Biochemist: The target is a ribosomal L7Ae/L30e/S12e/Gadd45 family protein from Savagea, with this sequence: MSYEKVAKANQTIIGIKQTLKTIRAGKAVEIVIAHDADANLLLPILEEANKRQLPVTYVESKKALGEAAGIQVAASIVTLIE

The starting antibody Fv, numbered sequentially along each chain, is: VH: QVQLVQSGAEVKKPGSSVKVSCKASGGSISNQLISWVRQAPGQGLEWMGWIIRKSNTDNYAQKFQGRVIITADESSNTAYMELNSLKSEDTAVYYCAKLSYELNRYKGTADIHGLDIWGQGTMVTVSS VL: DIVLTQTPLSLPVSLGDQASISCRSSQSLLDSNGDNQLHWYLQKPGQSPKLLIYKASNRASGVPDRFSGSGSGTDFTLKISRVEAEDLGVYFCSQTLNLLAITFGAGTKLELK

Folding the sequences together gives this model.
């Protein structure tokens, strides 16, 4: 269900710095986080998402999340916009 | 430096609930990640979950999903852990502990130093 | 979940001995910053755990220099150069590489012979 939402999303942002920028600009709708994401990358996103009460959805793995986002590498975080 | 003081020991019957408090002093909990860890008698440490900044950013260990509720009240500077549907195997000392970390806003990363401040523990005994 | 295996589970010593405790992880604890997300705690009898070493090798504030940590990736060691009476208790390793599933080793009890 959550992987399908990522795969069908019209616009996504991938990566920590771009996700933080998107959240701060008020453009993020939902944050999808791999359950095996490294804590050092996760904490800044959680702190910012918490401040703005953004929905956060967890999925099983970085590998599967990257595949759902249509990239050939693992993704720790995918941000849905609009 | 932050100090964490927990509520007193509790004796509960199976099927009931317990709510343990963790009051912070020397700093606000709104900027803290407060973790809950339990220890059954003679056993090791088991992580239960944590909360950041009282809102909906909480995370629970899968074992406790659906039975644990972790909350925080900024006005009283207190975090809470509620465990429902208690069983005898829930008999344990329950600790709150603060995760020490610093954000690097330039890199967009966190520097994590582990659980540096622990409460004194709250014994919860579940018996019929 | 990341499994941490401590050895030995019990370590009898005489005061003044050197002590060495091992923690082995089921997967690498090296994060994308290049930090090993492994920490050591001491729980003295009747007390809460206390942070000793963070990120494999860094002593926490107020921890005597007789405590040292080493290792990287999957294999980590805590050493006490000369055991004192206040060092007795149970030592735990813990990982925060996966903050969504924090885990602890089973503990090593440091006790007098």
């Amino acid at each position: 269900m959550s992987y399908e939402k990522v795969a069908k999303a019209n616009q996504t942002i991938i990566g920590i710095k771009q996700t933080l920028k998107t959240i701060r600009a008020g453009k993020a709708v939902e944050i999808v986080i791999a359950h095996d994401a490294d804590a050092n990358l996760l904490l800044p996103i959680l702190e910012e998402a918490n401040k703005r009460q953004l929905p956060v959805t967890y999925v099983e793995s970085k590998k599967a999340l990257g595949e759902a986002a249509g990239i050939q590498v693992a993704a720790s975080i995918v941000t849905l916009i609009e | 430096q932050v100090q964490l003081v927990q509520s007193g020991a509790e004796v509960k019957k199976p099927g009931s609930s317990v709510k343990v408090s963790c009051k912070a002093s020397g700093g606000s909990i709104s900027n803290q990640l407060i973790s809950w860890v339990r220890q059954a008698p003679g056993q090791g440490l088991e992580w239960m979950g944590w909360i950041i900044r009282k809102s909906n950013t909480d995370n629970y260990a899968q074992k406790f999903q659906g039975r644990v509720i972790i909350t925080a009240d900024e006005s009283s500077n207190t975090a809470y852990m509620e465990l429902n549907s208690l069983k005898s195997e829930d008999t344990a000392v329950y600790y709150c502990a603060k995760l020490s970390y610093e954000l690097n806003r330039y890199k967009g990363t966190a520097d994590i130093h582990g659980l540096d401040i622990w409460g004194q523990g709250t014994m919860v005994t579940v018996s019929s | 979940d990341i499994v941490l295996t401590q050895t030995p589970l019990s370590l009898p010593v005489s005061l003044g001995d050197q002590a060495s405790i091992s923690c082995r992880s089921s997967q690498s604890l090296l994060d994308s910053n290049g930090d090993n997300q492994l920490h050591w705690y001491l729980q003295k009898p009747g007390q809460s755990p206390k942070l000793l070493i963070y990120k494999a090798s860094n002593r926490a504030s107020g921890v005597p220099d007789r405590f040292s940590g080493s290792g990287s990736g999957t294999d980590f060691t805590l050493k006490i150069s000369r055991v004192e009476a206040e060092d007795l208790g149970v030592y735990f390793c813990s990982q925060t590489l996966n903050l969504l599933a924090i885990t602890f080793g089973a503990g090593t009890k440091l006790e007098l012979k």

Structural biologist: All the structures and binding outcomes here are predicted by computation, and none is measured.

Biochemist: What does heavy-chain Ile52→Leu do?

Structural biologist: Predicted affinity is essentially unchanged, so the starting design remains the parent sequence. In CDR-H2, isoleucine only grazes the target, whereas leucine rests against the target's helical Leu46 and Glu47 and makes a backbone hydrogen bond to its Asn50. Light-chain Asn98 meanwhile loses a hydrogen bond to the target's His35 backbone, which may offset that.

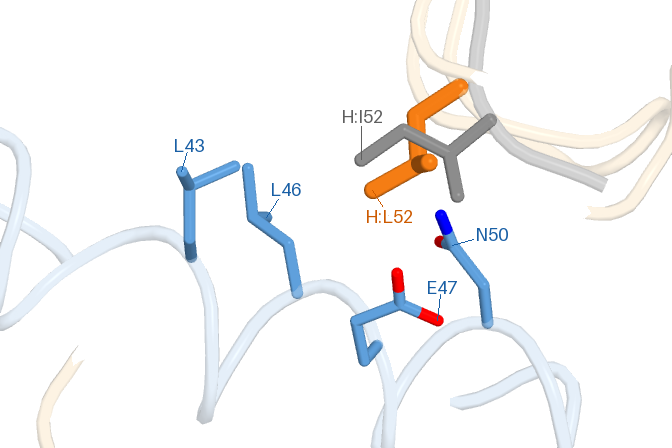
Heavy-chain Ile52→Leu near target Leu43, Leu46, Glu47 and Asn50, with the old side chain gray, the new one orange and target residues blue. The close-ups each come from a single predicted structure, whose polar contacts are dashed; only those that persist from model to model count as bonds in the text.

Biochemist: And heavy-chain Asn31→Asp + Ile52→Leu + Arg105→Tyr with light-chain Asn98→Arg?

Structural biologist: Predicted affinity is higher, and this mutant becomes the parent sequence. In CDR-L3, light-chain Arg98 trades asparagine's bond to target His35 for a hydrogen bond to the target's Asp36 backbone and a salt bridge with its Asp38. A positive charge plausibly suits that acidic loop, despite target Lys62 nearby. Heavy-chain Tyr105 leans on target Arg24, Leu52 again meets the helix, and Asp31 makes no lasting contact. No single mutation can be credited.

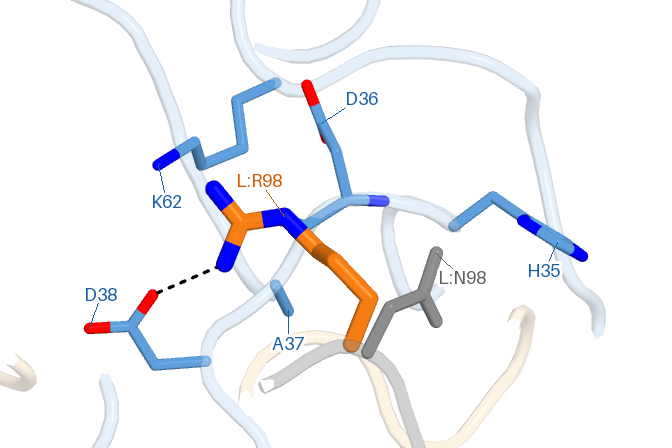
Light-chain Asn98→Arg beside target His35, Asp36, Asp38 and Lys62.

Biochemist: How about heavy-chain Leu52→Thr + Thr57→Val with light-chain Ser32→Arg + Leu100→Ala?

Structural biologist: That is computed to be strongly unfavorable, and no reliable complex emerges. In the parent sequence, light-chain Leu100 nestles against target His35, Leu42 and Tyr58, which alanine is probably too short to match. Heavy-chain Leu52's helix contacts and light-chain Ser32's hydrogen bond to target Asn40 are also at stake, so the cause is uncertain.

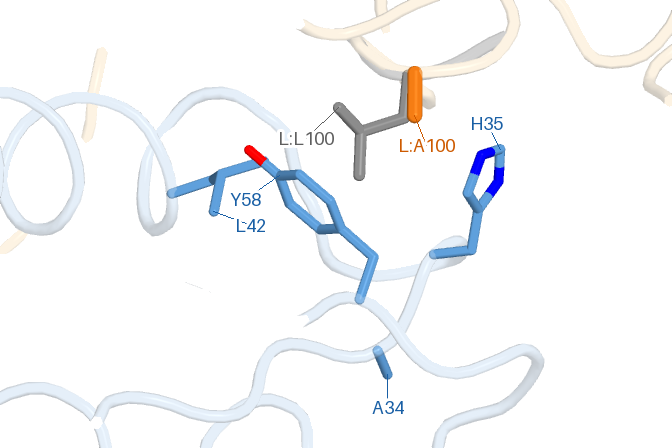
Light-chain Leu100→Ala, overlaid on the parent sequence's pose, near target His35, Leu42 and Tyr58.

Biochemist: What about heavy-chain Arg53→Thr + Asn56→Trp + Leu103→Tyr with light-chain Leu97→Trp?

Structural biologist: Predicted affinity is much lower. Heavy-chain Tyr103, in CDR-H3, gains hydrogen bonds to target Arg24 and Glu48 but gives up leucine's hydrophobic contact with target Leu43. Heavy-chain position 53 loses its salt bridge to target Glu47, and Trp56 finds no partner. Light-chain Trp97 keeps leucine's contacts. The new polar bonds apparently fail to compensate for the other changes.

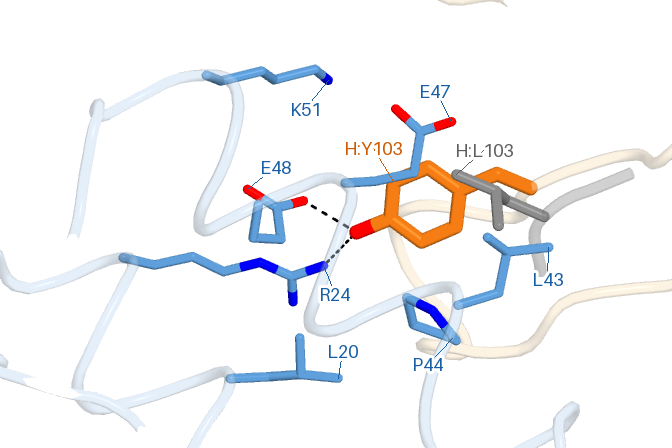
Heavy-chain Leu103→Tyr among target Arg24, Leu43, Pro44, Glu47 and Glu48.

Biochemist: And heavy-chain Arg53→Leu + Tyr105→Lys with light-chain Leu97→Gly + Leu99→Thr?

Structural biologist: The set is computed to be highly unfavorable. Light-chain Leu99 lies against target Ala39, Leu42 and Leu43, while threonine meets only the target's Asp36. Light-chain Gly97 keeps the backbone bond to target Ala39 but loses contact with its Asp38. Heavy-chain Lys105 hardly reaches target Arg24, and Lys54 takes over Arg53's salt bridge. Lost hydrophobic contact in CDR-L3 is a plausible cause.

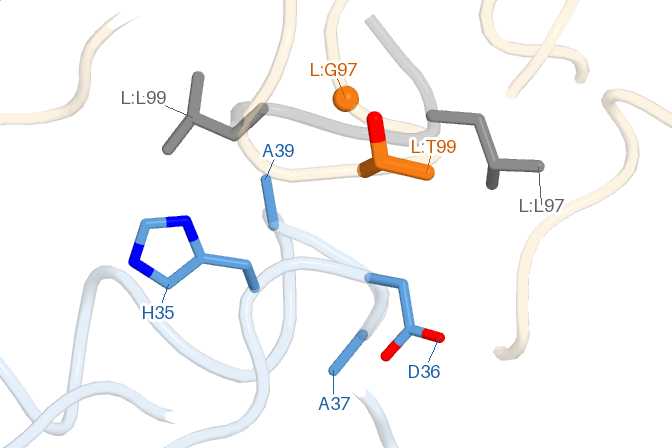
Light-chain Leu99→Thr + Leu97→Gly near target Asp36 and Ala39, with the old binder overlaid on the new pose.

Biochemist: What happens with heavy-chain Ser55→Gly alone?

Structural biologist: Predicted affinity is higher, and the mutation is carried forward. Serine only brushes target Asn50, glycine makes no persistent contact, and a few light-chain contacts disappear, so the contacts don't explain the gain. Glycine may let CDR-H2 adopt a backbone shape that serine resists.

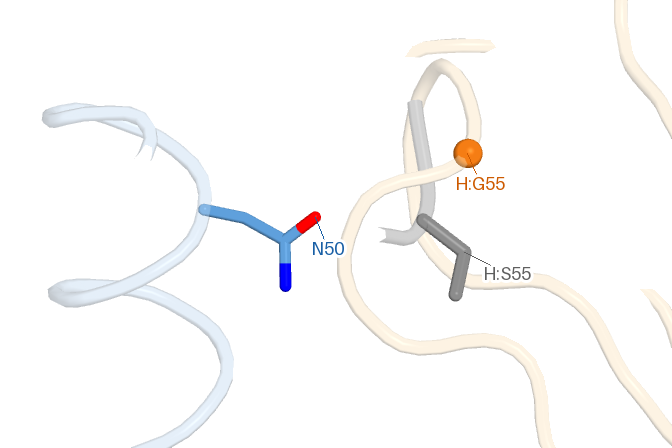
Heavy-chain Ser55→Gly beside target Asn50.

Biochemist: Then heavy-chain Thr57→Ser + Leu99→Phe + Tyr101→Asp with light-chain Asp31→Asn?

Structural biologist: Predicted affinity is far lower. Heavy-chain Tyr101 hydrogen-bonds to target Glu47, whereas aspartate puts a negative charge beside it, which probably repels. Heavy-chain Ser57 loses threonine's contacts with target Leu46 and Val56 and its hydrogen bond to Asn50. Heavy-chain Phe99 stays clear of the target, and light-chain Asn31 still touches target Asn40.

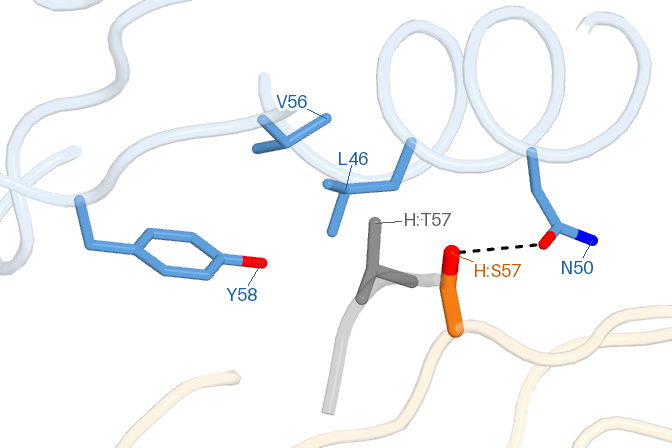
Heavy-chain Thr57→Ser near target Leu46, Asn50, Val56 and Tyr58.

Biochemist: How does heavy-chain Arg53→Pro + Asp58→Thr + Tyr106→Leu with light-chain Thr96→Ile fare?

Structural biologist: It is computed to be favorable and becomes the parent sequence. Heavy-chain Pro53 gives up arginine's salt bridge to target Glu47, which is evidently dispensable, and removes a positive charge from near target Lys51. Heavy-chain Thr58 gains a backbone hydrogen bond to target Tyr58, on a strand, while Gly55 and Thr57 gain backbone bonds to target Asn50. The other two positions remain peripheral. CDR-H2 may be better seated, though no mutation is isolated.

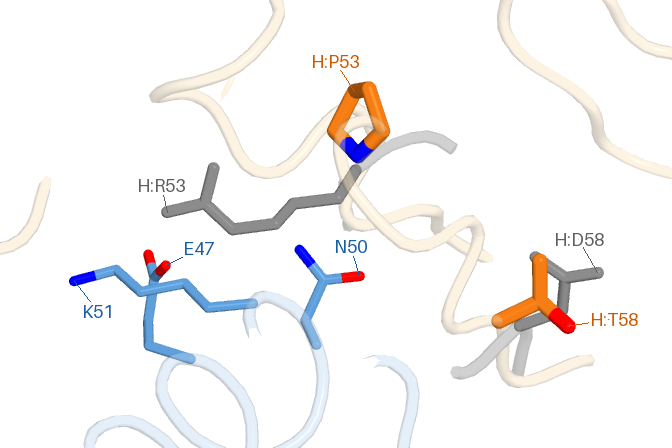
Heavy-chain Arg53→Pro + Asp58→Thr with target Glu47, Asn50 and Lys51.

Biochemist: And heavy-chain Leu99→Gln + Tyr105→Glu + Thr109→Ser with light-chain Asn33→Gly?

Structural biologist: Predicted affinity hardly moves, so the parent sequence stays. Heavy-chain Glu105 replaces tyrosine's contacts with target Arg24 and Glu48 by a salt bridge to Arg24. Light-chain Gly33 loses a hydrogen bond to target Asn40, and heavy-chain positions 99 and 109 have little contact either way. These changes may be minor or may cancel.

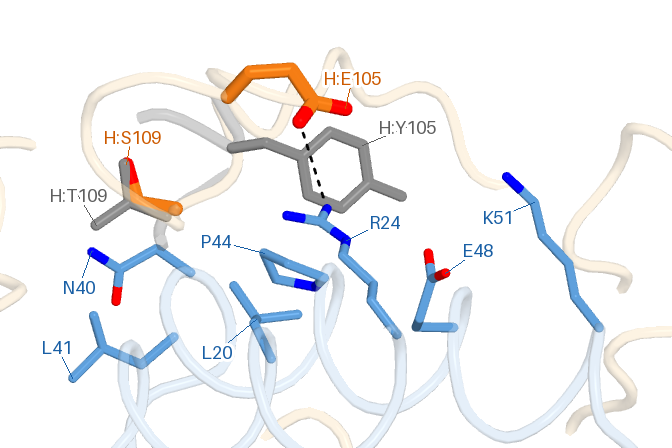
Heavy-chain Tyr105→Glu + Thr109→Ser near target Arg24, Asn40, Pro44 and Glu48.

Biochemist: What of heavy-chain Tyr101→Trp + Leu103→Phe + Gly108→Asn with light-chain Asp31→His?

Structural biologist: Together they are computed to be unfavorable. Heavy-chain Trp101 adds contact with target Pro44 but loses the hydrogen bond to Glu47, and Phe103 leaves the target's Leu43 and Glu47 for its Leu20. Heavy-chain Asn108 reaches target Lys17, and light-chain His31 spreads onto target Asp38 and Leu41. The added bulk may shift the fit, since heavy-chain Asn56 and Thr57 lose their bonds to target Asn50.

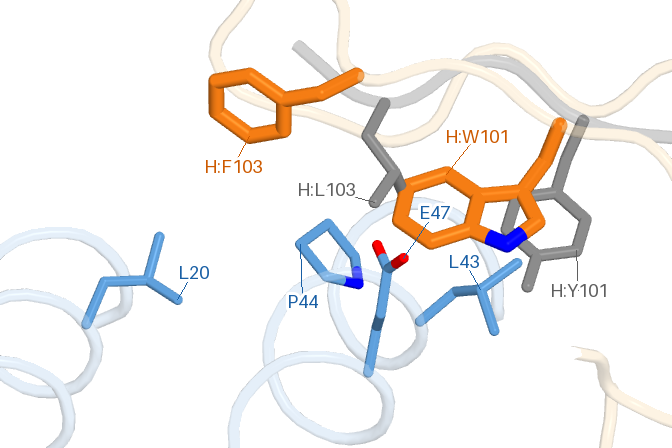
Heavy-chain Tyr101→Trp + Leu103→Phe against target Leu20, Leu43, Pro44 and Glu47.

Biochemist: And heavy-chain Asn59→Asp + Tyr105→Arg + Thr109→Asn with light-chain Leu100→Tyr?

Structural biologist: The mutant is computed to be roughly neutral and is not kept. Light-chain Tyr100 retains contact with target His35 but loses the backbone bond to it, along with the target's Leu42 and Tyr58. Heavy-chain Asp59 gains a hydrogen bond to that histidine, perhaps compensating. Heavy-chain Arg105 lets go of the target, and Asn109 stays marginal.

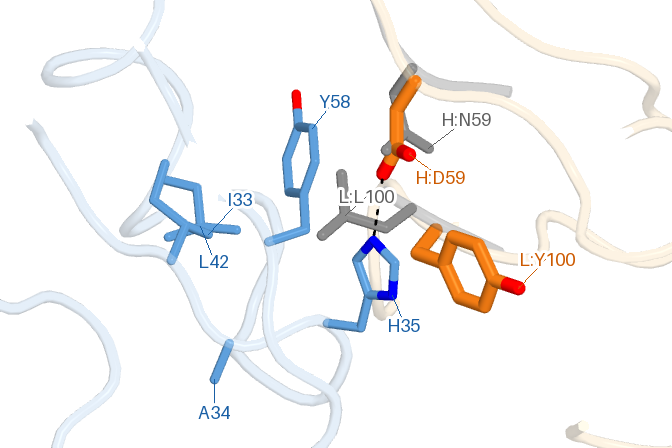
Light-chain Leu100→Tyr + heavy-chain Asn59→Asp around target His35, Leu42 and Tyr58.

Biochemist: What does heavy-chain Tyr105→Ser do by itself?

Structural biologist: Predicted affinity is about the same, and tyrosine stays. Serine loses all of tyrosine's contacts with target Arg24 and Glu48, including a hydrogen bond. With the glutamate and arginine results, this suggests those contacts contribute little.

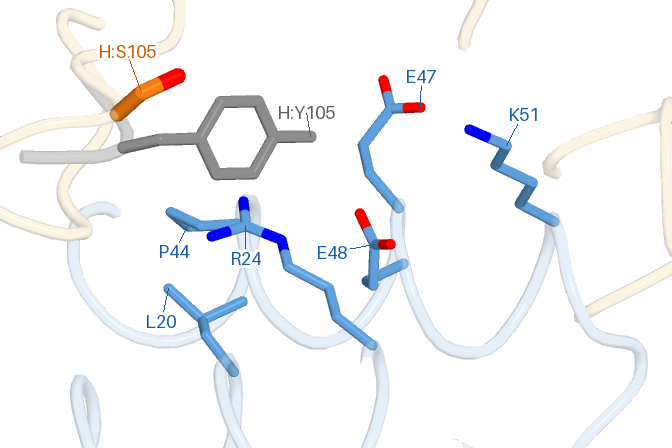
Heavy-chain Tyr105→Ser near target Arg24 and Glu48.

Biochemist: And light-chain Asp31→Arg?

Structural biologist: Predicted affinity is lower. Where aspartate simply rests against target Asn40, this CDR-L1 arginine adds a hydrogen bond to it and a salt bridge to target Asp38. However, light-chain Ser32 and Arg98 lose hydrogen bonds to the target's Asn40 and Asp36, and heavy-chain Leu103 loses target Leu43. The new bonds seem to come at the expense of an existing network.

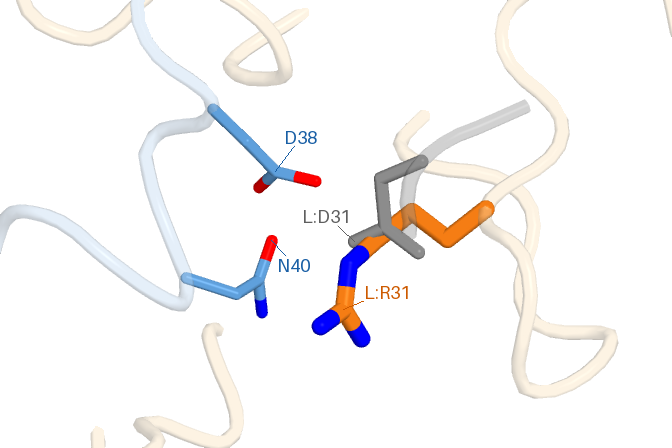
Light-chain Asp31→Arg with target Asp38 and Asn40.

Biochemist: How about heavy-chain Tyr101→Arg?

Structural biologist: No real change in affinity is predicted, so the parent sequence stands. Arginine keeps the contact with target Leu43 and swaps tyrosine's hydrogen bond to target Glu47 for a salt bridge. Either side chain seems able to offer a nonpolar stretch to the leucine and a donor to the glutamate.

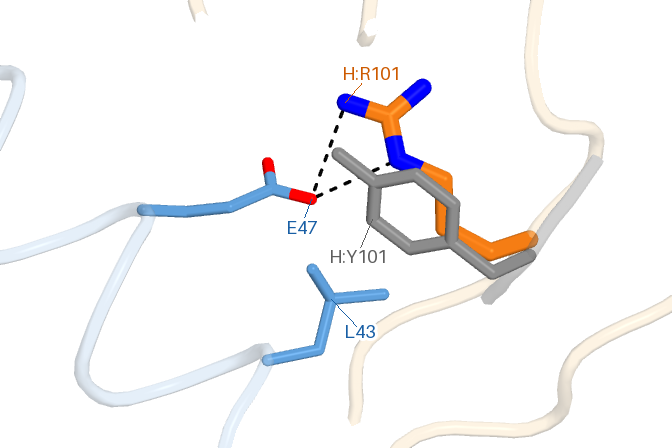
Heavy-chain Tyr101→Arg beside target Leu43 and Glu47.

Biochemist: And heavy-chain Lys54→Val + Gly55→Ile + Tyr105→Phe with light-chain Leu100→Glu?

Structural biologist: Predicted affinity is much lower, with no trustworthy binding arrangement. Light-chain Glu100 would bring a charge to the largely nonpolar patch around target Leu42 and Tyr58. Heavy-chain Ile55 could disturb the backbone that bonds to target Asn50. Both are suspects, but neither is isolated.

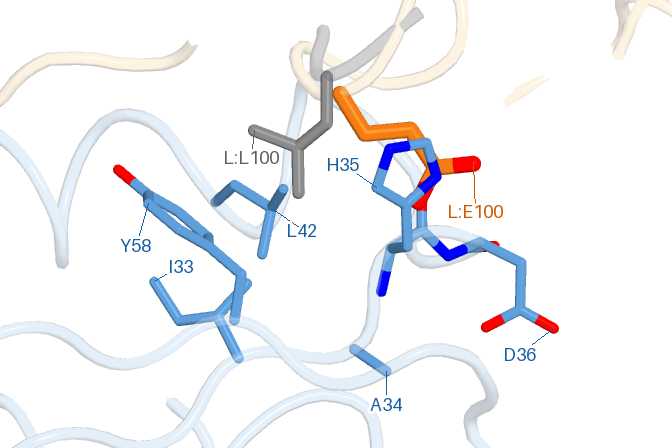
Light-chain Leu100→Glu, overlaid on the parent sequence's pose, near target His35, Asp36, Leu42 and Tyr58.

Biochemist: What about heavy-chain Tyr101→Pro with light-chain Ser32→Arg + Leu97→Tyr + Leu100→Pro?

Structural biologist: This is computed to be strongly unfavorable, and the complex cannot be modelled with confidence. All four original residues hydrogen-bond to the target: heavy-chain Tyr101 to its Glu47, light-chain Ser32 to its Asp38 and Asn40, Leu97 to its Ala39, and Leu100 to its His35. Proline lacks a backbone hydrogen-bond donor and may distort both CDR3 loops, while arginine may crowd serine's site.

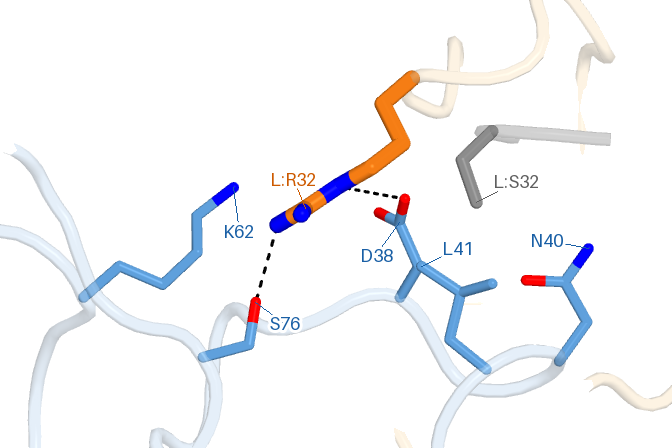
Light-chain Ser32→Arg near target Asp38, Asn40, Leu41 and Lys62.

Biochemist: And heavy-chain Gly55→Tyr + Thr57→Leu + Thr109→Pro with light-chain Arg98→Gly?

Structural biologist: Predicted affinity is far lower. Heavy-chain Tyr55 makes extensive contact with target Leu46, Glu47 and Asn50, but Trp50 and Leu52 lose their hold on that leucine, suggesting displacement. Heavy-chain Leu57 loses threonine's bonds to target Asn50, while Pro109 gains contact with the target's Asn40 and Leu41. Light-chain Gly98 bonds to target Ala39's backbone but forfeits the salt bridge to its Asp38.

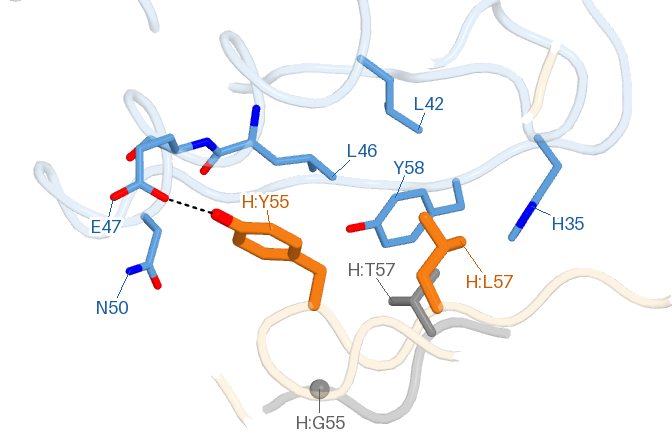
Heavy-chain Gly55→Tyr + Thr57→Leu near target Leu46, Glu47, Asn50 and Tyr58, with the old binder overlaid on the new pose.

Biochemist: Which design comes out best overall?

Structural biologist: It is the current parent sequence, with a confidently modelled interface and much higher predicted affinity than the start. It carries heavy-chain Asn31→Asp + Ile52→Leu + Arg53→Pro + Ser55→Gly + Asp58→Thr + Arg105→Tyr + Tyr106→Leu and light-chain Thr96→Ile + Asn98→Arg.

Its sequence is: VH: QVQLVQSGAEVKKPGSSVKVSCKASGGSISDQLISWVRQAPGQGLEWMGWILPKGNTTNYAQKFQGRVIITADESSNTAYMELNSLKSEDTAVYYCAKLSYELNYLKGTADIHGLDIWGQGTMVTVSS VL: DIVLTQTPLSLPVSLGDQASISCRSSQSLLDSNGDNQLHWYLQKPGQSPKLLIYKASNRASGVPDRFSGSGSGTDFTLKISRVEAEDLGVYFCSQILRLLAITFGAGTKLELK

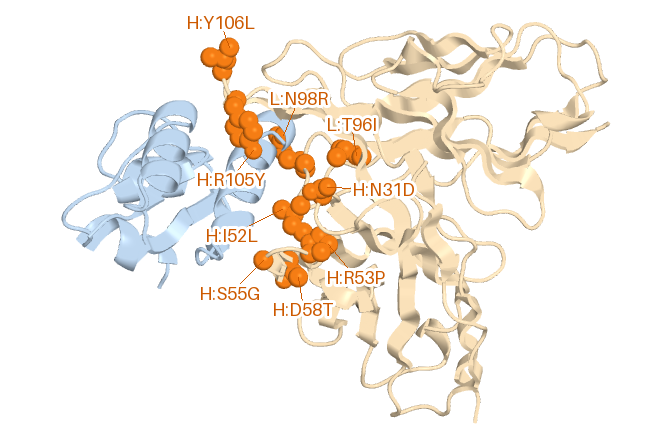
The final complex, with the target pale blue, the binder pale orange and side chains that differ from the start as orange spheres.

Biochemist: So what does this target want from a binder?

Structural biologist: The predictions favor hydrophobic cover along the target's helix from Ala39 to Leu46. Heavy-chain Trp50, Leu52, Leu103, Ala110 and Ile112 supply it, together with light-chain Leu99 and Leu100. Heavy-chain position 101 suits tyrosine or arginine, spanning target Leu43 and Glu47. Heavy-chain Gly55 and Thr57 help present hydrogen bonds to target Asn50. In the light chain, Arg98 complements the target's Asp36 and Asp38, while short polar residues at 31 and 32 fit around its Asn40. Heavy-chain position 105 is permissive.

The predictions disfavor arginine at light-chain position 31. Less certainly, because these mutations come in groups, they disfavor an acid facing target Glu47, bulk at heavy-chain position 55, aromatics at heavy-chain position 103, threonine at light-chain position 99, arginine at light-chain position 32, and alanine, glutamate or proline at light-chain position 100. Above all, they favor preserving the existing fit over adding contacts that disturb it.